Nanobody mutations against a DUF3253 domain-containing protein

An aspartate on a helix, flanked by alanines and a leucine, marks this site on a DUF3253 domain-containing protein from Hyphomicrobiales. Nothing here is measured: all structures and outcomes are computed predictions.

The target sequence is: MTSNQSHDPAALRAAILDLLAQKPEGKSISPTEAARSIAGPDEQQWSRLMKPLRAVAIEMAKAGELQILRKNKPANPSDFRGVYRLALPPNDANGSGAS

The starting nanobody (VHH) is: EVQLVESGGGLVQPGGSLRLSCAASGRPLSVLIMAWYRQAPGKGRELVAGIFLLGKTKYADSVKGRFTISRDNAKNTLYLQMNSLRPEDTAVYYCVALDTSALPYNMFNEKNIDYWGQGTLVTVSS

The two are predicted to dock like this:
């Protein structure tokens, strides 16, 4: 039986990256968009993803894979509240072979 | 590193079909956003079809309904089924990948693509 992987961190990360890859440069996505891309339009289903998706987004931001934005400004991924959006980092040039 | 090797190109009559394959190595398809680009003689490169990490697909308007992009994650292979071929589909077809496990991760577009195959020629002519 194929498991429902909607809470799988890897699937949540993929949903975020797929949406960001499709946006024009400089555009952000909402966490709701990402949740709906996995769970569909039913609010009871996609709303269950909001907490685990926030956790994945925080880890991605700490790893430099995206930025968490509040009011169109970068937020501290370790300390932010309220409505947020996600975007690719605008200046994240590969400054080291490790990243 | 990712290596991409295309195959399946050739000469085909208008109305015919071809299936292109792209064997990827170095990374599993589960971390690659992949696509087919093509370049016709005297033209720039254009996106033909793309497939995203979760399997969503996109197509150029000129091929929608005729071409199907797909992948087999177990074989690490991307495919392009091309049906109802027309002379204007004549081009070199390139398999491409954006590695979402590498930093910096970028938007999917021609200038940000991490890996390009060598290309396979498709000629549609009577």
């Amino acid at each position: 039986m194929t498991s429902n992987q909607s809470h799988d961190p890897a699937a949540l990360r993929a949903a975020i990256l797929d949406l960001l890859a499709q946006k024009p440069e400089g555009k952000s996505i909402s966490p709701t968009e990402a949740a709906r891309s996995i769970a569909g339009p039913d609010e009871q289903q996609w709303s269950r993803l909001m907490k685990p998706l926030r956790a994945v987004a925080i880890e991605m931001a700490k790893a430099g894979e995206l930025q968490i934005l509040r009011k169109n400004k970068p937020a501290n991924p370790s300390d932010f509240r309220g409505v947020y959006r996600l975007a690719l980092p605008p200046n994240d040039a590969n400054g080291s072979g490790a990243s | 590193e990712v290596q991409l090797v295309e195959s399946g190109g050739g000469l085909v009559q208008p109305g015919g079909s071809l299936r292109l394959s792209c064997a990827a190595s170095g990374r599993p398809l589960s971390v690659l956003i992949m696509a087919w680009y093509r370049q016709a003689p005297g033209k720039g490169r254009e996106l033909v079809a793309g497939i995203f990490l979760l399997g969503k697909t996109k197509y150029a308007d000129s091929v929608k309904g005729r071409f199907t992009i797909s992948r087999d994650n177990a074989k690490n292979t991307l495919y392009l089924q091309m049906n109802s071929l027309r002379p204007e589909d004549t081009a070199v077809y390139y398999c491409v990948a954006l590695d979402t496990s590498a930093l910096p991760y970028n938007m999917f577009n021609e200038k940000n693509i991490d890996y390009w195959g060598q290309g396979t020629l498709v000629t549609v002519s009577s």

Numbering runs sequentially along each chain, without an antibody scheme, and residues belong to the binder unless marked as the target's. The binder's CDR2 loop lies against the helix around target D18, while CDR3 reaches from that helix to neighboring loops.

Should I33F, F52P and L54H go into affinity maturation? I33 in CDR1 grazes the helix, while in CDR2, F52 rests on target D18, A21 and Q22, and L54 on target A14 and A15. No, they are predicted to undermine binding severely. No reliable pose emerges. Proline may distort CDR2, but the three effects cannot be separated.

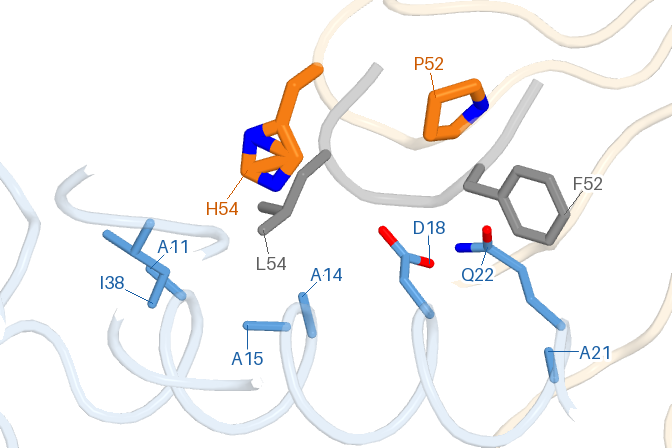
L54H and F52P are overlaid on the earlier pose near target A14, A15, D18 and Q22, with old side chains gray, new ones orange and target residues blue. Dashes in these pictures mark polar contacts in a single prediction; the text counts only contacts that most of the models share.

Do F52T, S101W and N106L help or harm? F52 covers the helix, while CDR3's S101 and N106 brush target R13 and L88, respectively. They greatly harm predicted binding, leaving the binder's placement uncertain. Losing the broad aromatic ring is one plausible cause.

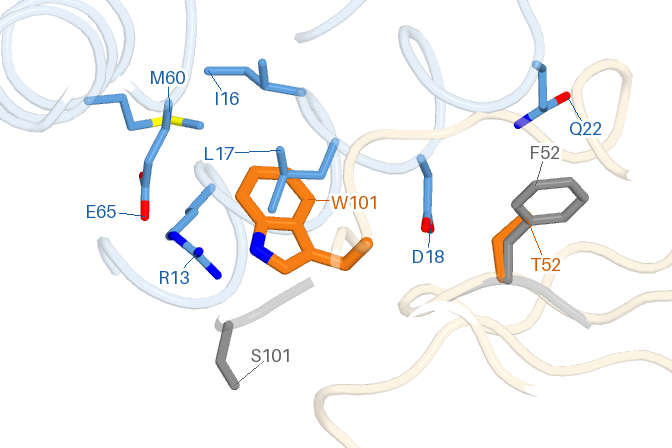
S101W and F52T are overlaid on the earlier pose near target R13, D18, Q22 and E65.

Can A102R, at a CDR3 position with no stable contact, be ordered without losing binding? Yes, binding is expected to improve, and this becomes the current lead. The arginine only grazes target G97, which hardly explains the gain. The pose shifts: M107 gains a backbone hydrogen bond with target A21, while L103 leaves target E65 and Y105 leaves target L17.

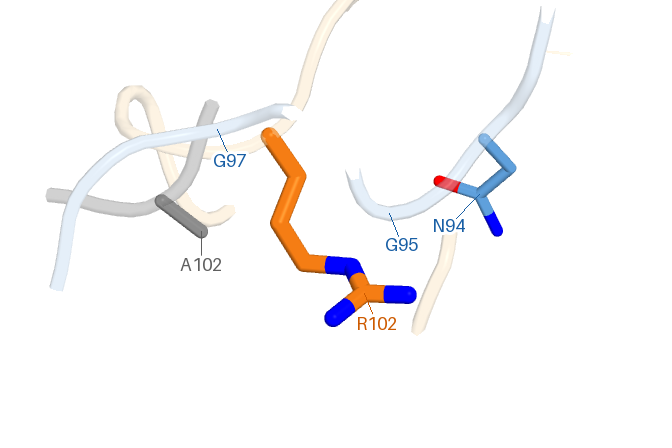
A102R appears near target G95 and G97, with the old binder overlaid on the new pose.

Is binding increased, decreased or unchanged by L54A? The leucine now covers target A11, A14 and A15, and its backbone hydrogen-bonds to target D18. Predicted binding is sharply decreased, with no dependable pose. Alanine probably cannot reach far enough to bury this small nonpolar patch.

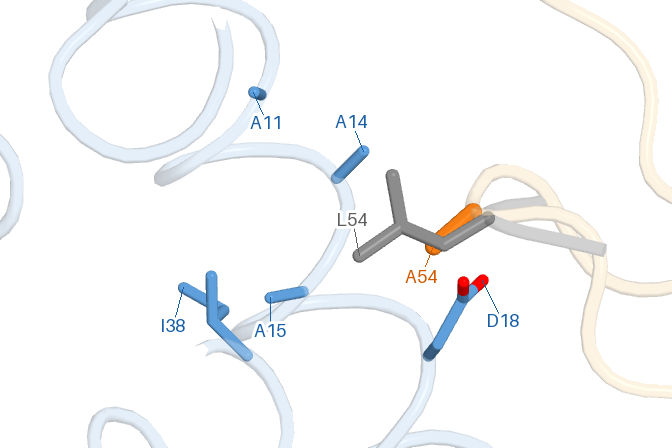
L54A appears beside target A11, A14, A15 and D18.

Is L29I with M107V better than, worse than or the same as the current lead? L29 in CDR1 has no lasting contact, and M107 bonds backbone to backbone with target A21. It is predicted to be better, and both mutations carry forward. In a shifted pose, V107 and F52 settle on target A21 and K56 hydrogen-bonds to target Q22, although some packing elsewhere is lost. Valine, being at the interface, is the likelier contributor but is not tested alone.

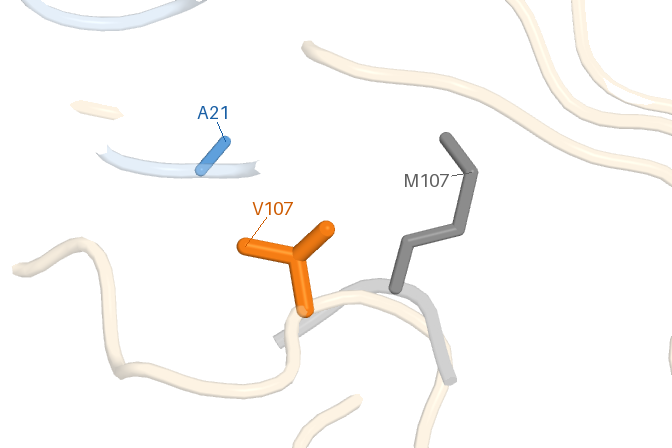
M107V appears beside target A21, with the old binder overlaid on the new pose.

Do F52S and L53K belong in affinity maturation? F52 lies across target D18, A21 and Q22, and L53 across target A14, L17 and D18. No, modelled binding falls steeply, and no clear pose forms. Two polar replacements probably strip the helix of its hydrophobic cover.

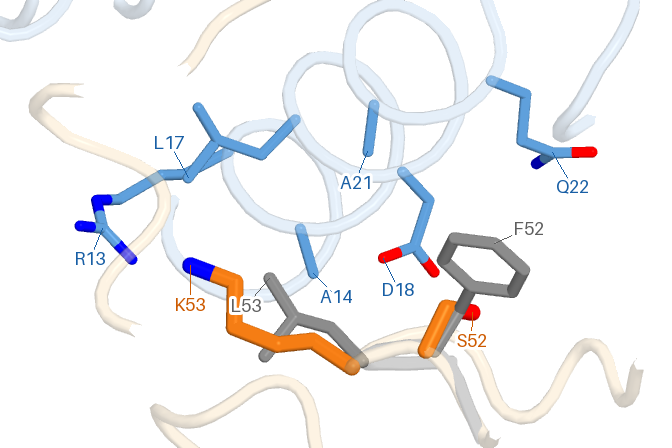
L53K and F52S are overlaid on the earlier pose near target A14, L17, D18 and A21.

Are T100P, R102A and L103V helpful or harmful? T100 hydrogen-bonds to target R13, R102 has no steady partner, and L103 sits against target L17, A21 and L88. They are predicted to be very harmful, despite new backbone bonds elsewhere. P100 meets target L17 but loses the hydrogen bond, and the shorter V103 scarcely reaches target L88. Either loss could matter.

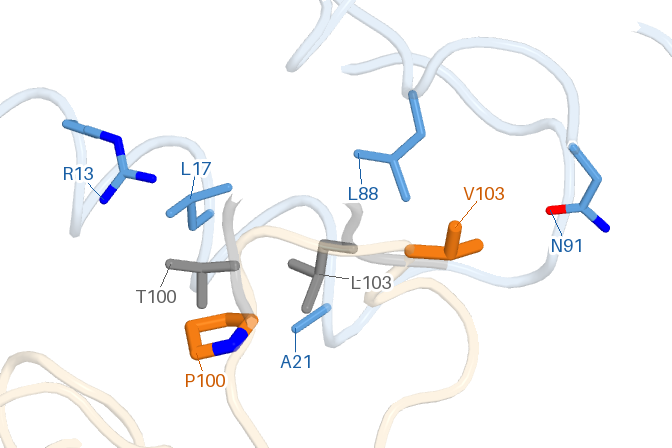
L103V and T100P appear with target R13, L17, A21 and L88.

Can N106H with N112E be ordered without sacrificing binding? N106 skims target K23, P24 and E25, while N112, later in CDR3, has no stable contact. No, binding is expected to drop sharply. H106 rests on target E25 and E112 grazes target N91, but T100 loses its bond to target R13, and L103 and Y105 lose some packing. This suggests a wider disturbance of CDR3.

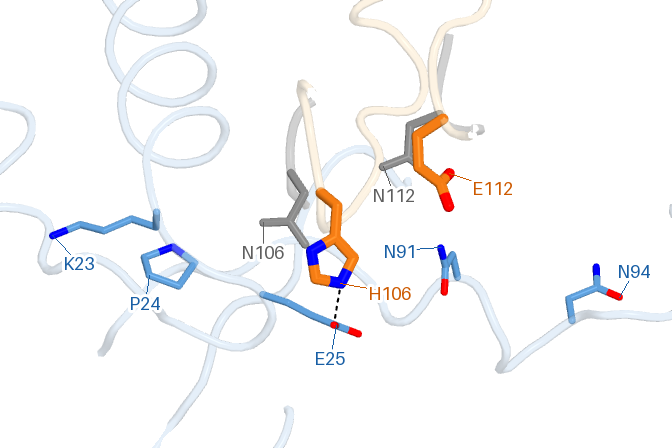
N106H and N112E appear with target K23, P24, E25 and N91.

Does V107I, replacing the valine against target A21, increase binding, decrease it or leave it unchanged? It greatly decreases computed binding. Isoleucine only brushes target A21, L103 loses that same residue, and T100 releases target R13. The extra carbon seems hard to accommodate in this version of the loop.

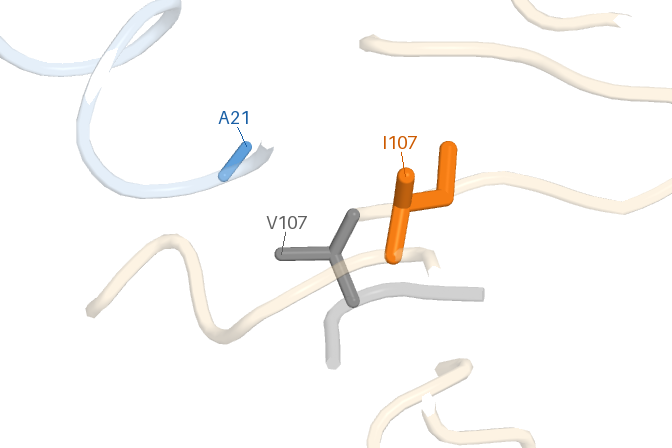
V107I appears beside target A21.

How does the S101I, L103Y and V107L variant compare with the current lead? S101 grazes target R13, G64 and E65, L103 covers target L17, A21 and L88, and V107 meets target A21. It is predicted to be far worse. The pose shifts, with Y103 against target G95 and L107 backbone-bonded to target A21. Hydrogen bonds to target R13 and Q22 disappear, perhaps because tyrosine fits poorly in leucine's place.

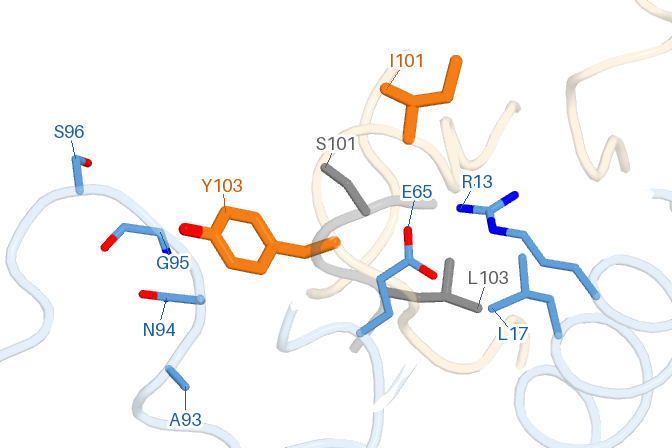
L103Y and S101I appear with target R13, L17, E65 and G95.

Should S101D, L103G and N112D advance to affinity maturation? Of the original residues, only L103 makes substantial contact, bridging the helix and target L88. No, they are predicted to weaken binding greatly, and no trustworthy pose remains. Glycine removes that nonpolar bridge, though the added negative charges may also contribute.

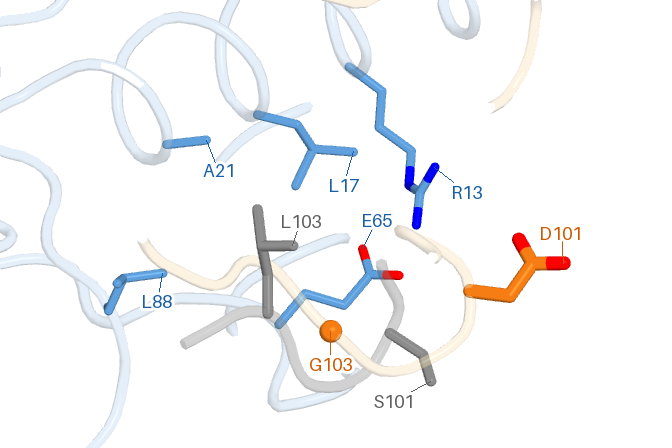
L103G and S101D appear with target R13, L17, E65 and L88.

Does F52K with L53F help or harm? The original pair surrounds target D18 and spans the helix from target A14 to Q22. It badly harms modelled binding, leaving the pose unresolved. Lysine lacks a flat packing face, and a ring at position 53 may crowd the helix.

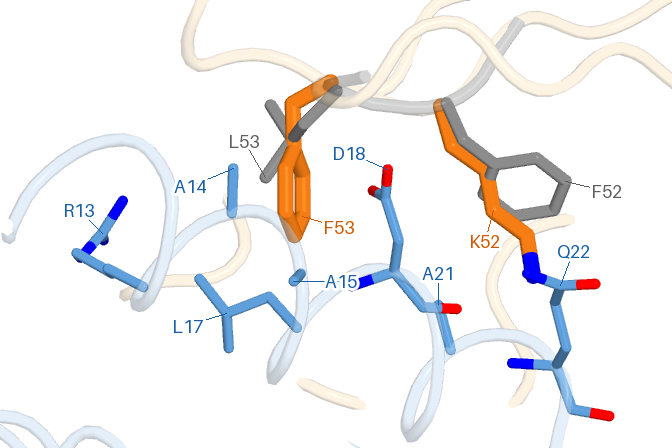
L53F and F52K are overlaid on the earlier pose near target A14, L17, D18 and Q22.

Can S101G be ordered without losing binding, given the serine's light touch on target R13, G64 and E65? Yes, binding is expected to hold steady, though the current lead stays. Glycine keeps the same faint contacts, so the hydroxyl seems dispensable.

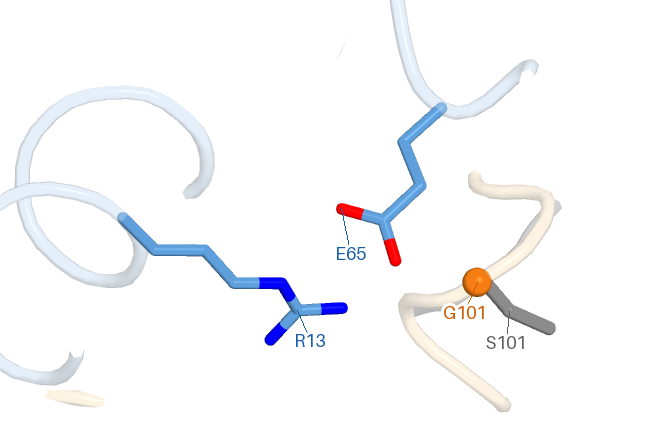
S101G appears beside target R13 and E65.

Is binding raised, lowered or unchanged when S101G comes with Y105H? S101 is peripheral, whereas Y105 lies along target P24 through K27 and L88, hydrogen-bonding to the backbone of the last two. Predicted binding is essentially unchanged, and neither mutation is kept. H105 bonds to target L88, P89 and N91, and N106 to target E25, plausibly offsetting the lost contacts.

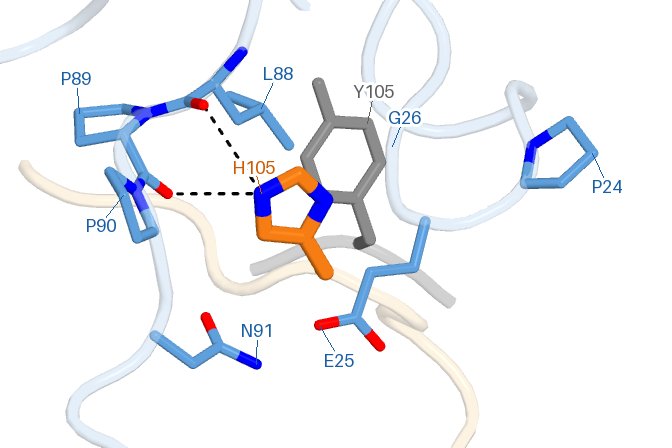
Y105H appears with target E25, L88, P89, P90 and N91.

Is the L54N, K56R and Y105G variant better, worse or the same? L54 covers target A14 and A15, K56 bonds to target Q22, and Y105 spans two target loops. It is computed to be much worse, with no convincing pose. Lost packing at positions 54 and 105 is a likely cause, while the effect of K56R is unknown.

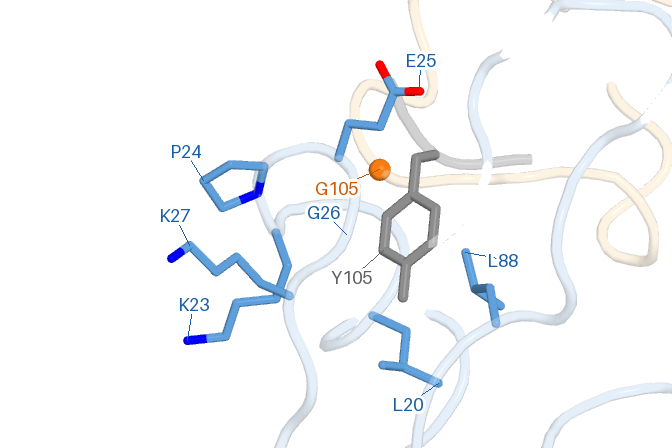
Y105G is overlaid on the earlier pose near target P24, E25, K27 and L88.

Should N106I, at a residue skimming target K23, P24 and E25, enter affinity maturation? No, it is predicted to weaken binding. Isoleucine moves onto target L17 and L88 as the pose shifts, and the T100 bond to target R13 breaks. Burying the new hydrophobic side chain may pull CDR3 out of position.

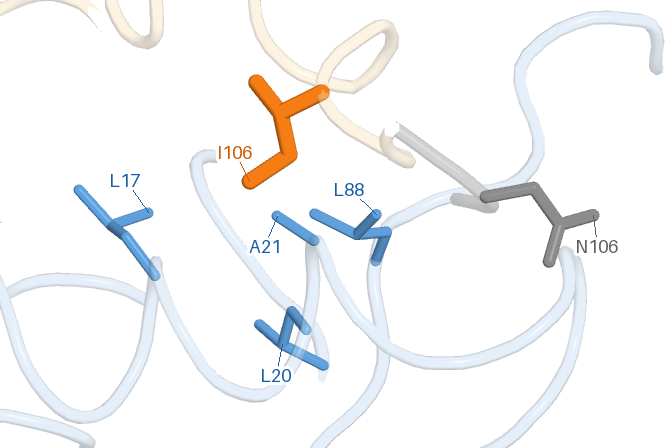
N106I appears near target L17 and L88, with the old binder overlaid on the new pose.

Do T100S, Y105R and V107I help or harm? T100 bonds to target R13, Y105 bridges the loops around target G26 and L88, and V107 rests on target A21. They help predicted binding, and all three enter the current lead. S100 keeps the bond, R105 hydrogen-bonds to the backbone of target L88 and P89, I107 sits against target A21, and N106 gains a bond to the backbone of target E25. Since V107I alone fares badly, its companions probably let the loop accommodate it, but no single mutation can take the credit.

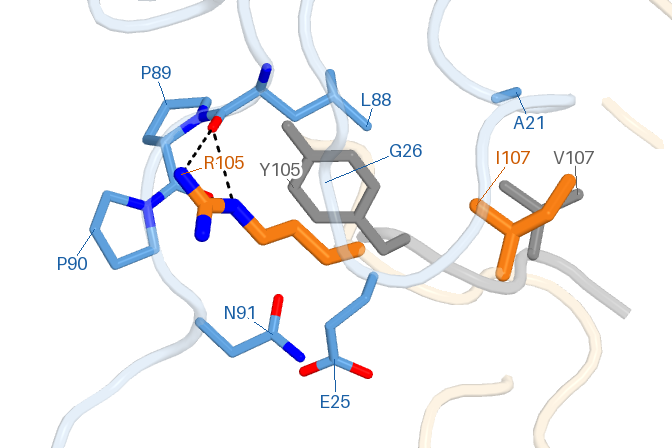
Y105R and V107I appear with target A21, G26, L88, P89 and P90.

Can I33K with F52H be ordered at no cost to binding? I33 lightly touches target D18 and A21, and F52 covers both along with target Q22. No, binding is expected to fall steeply, and no reliable pose is found. Histidine may be too polar here, although the nearby lysine could also be responsible.

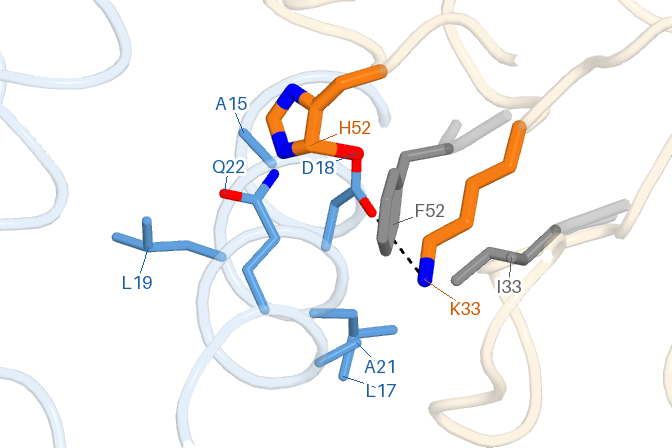
F52H and I33K appear with target D18, A21 and Q22.

Does F52I with R105H increase, decrease or preserve binding? F52 covers target D18, A21 and Q22, and R105 lies against target G26, L88 and P90. Predicted binding decreases, so the current lead stays. H105 keeps the loop hydrogen bonds, but I52 misses target A21 and K56 no longer packs against target Q22. The missing ring is the likelier cause, though it is not isolated.

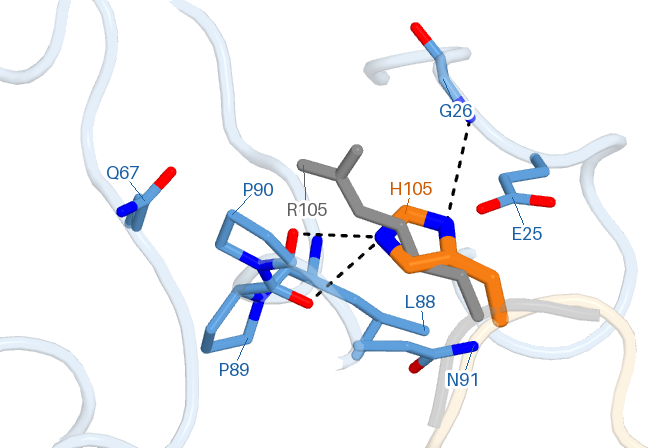
R105H appears with target E25, G26, L88, P89 and N91.

The best design overall carries L29I, T100S, A102R, Y105R and M107I. It is predicted to bind far better than the start, with a confidently modelled interface.

Its sequence is: EVQLVESGGGLVQPGGSLRLSCAASGRPISVLIMAWYRQAPGKGRELVAGIFLLGKTKYADSVKGRFTISRDNAKNTLYLQMNSLRPEDTAVYYCVALDSSRLPRNIFNEKNIDYWGQGTLVTVSS

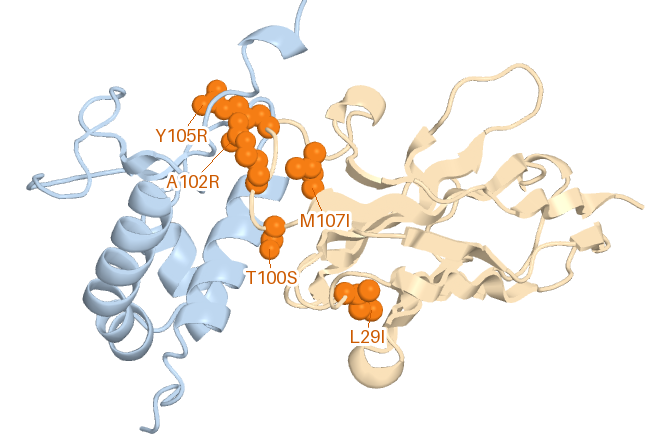
The final complex shows the target in pale blue and the binder in pale orange, with side chains that differ from the start as orange spheres.

The predictions favor hydrophobic cover for the target helix: an aromatic F52, plus L53 and L54, whose backbones hydrogen-bond to target D18. Beside them, K56 supplies a hydrogen bond to target Q22. Every variant altering positions 52 to 54 fares worse, although only L54A is tested alone.

In CDR3, they favor a small hydroxyl side chain at 100 to bond with target R13, leucine at 103 against target L17 and L88, and a large side chain at 105 that both packs and hydrogen-bonds to target backbone. Asparagine suits 106, and a branched nonpolar residue at 107 suits target A21, with isoleucine favored only alongside S100 and R105. Position 101 tolerates glycine. The predictions argue against shrinking the hydrophobic CDR2 residues or making them polar, placing isoleucine at 106, and any CDR3 change that costs the bond to target R13.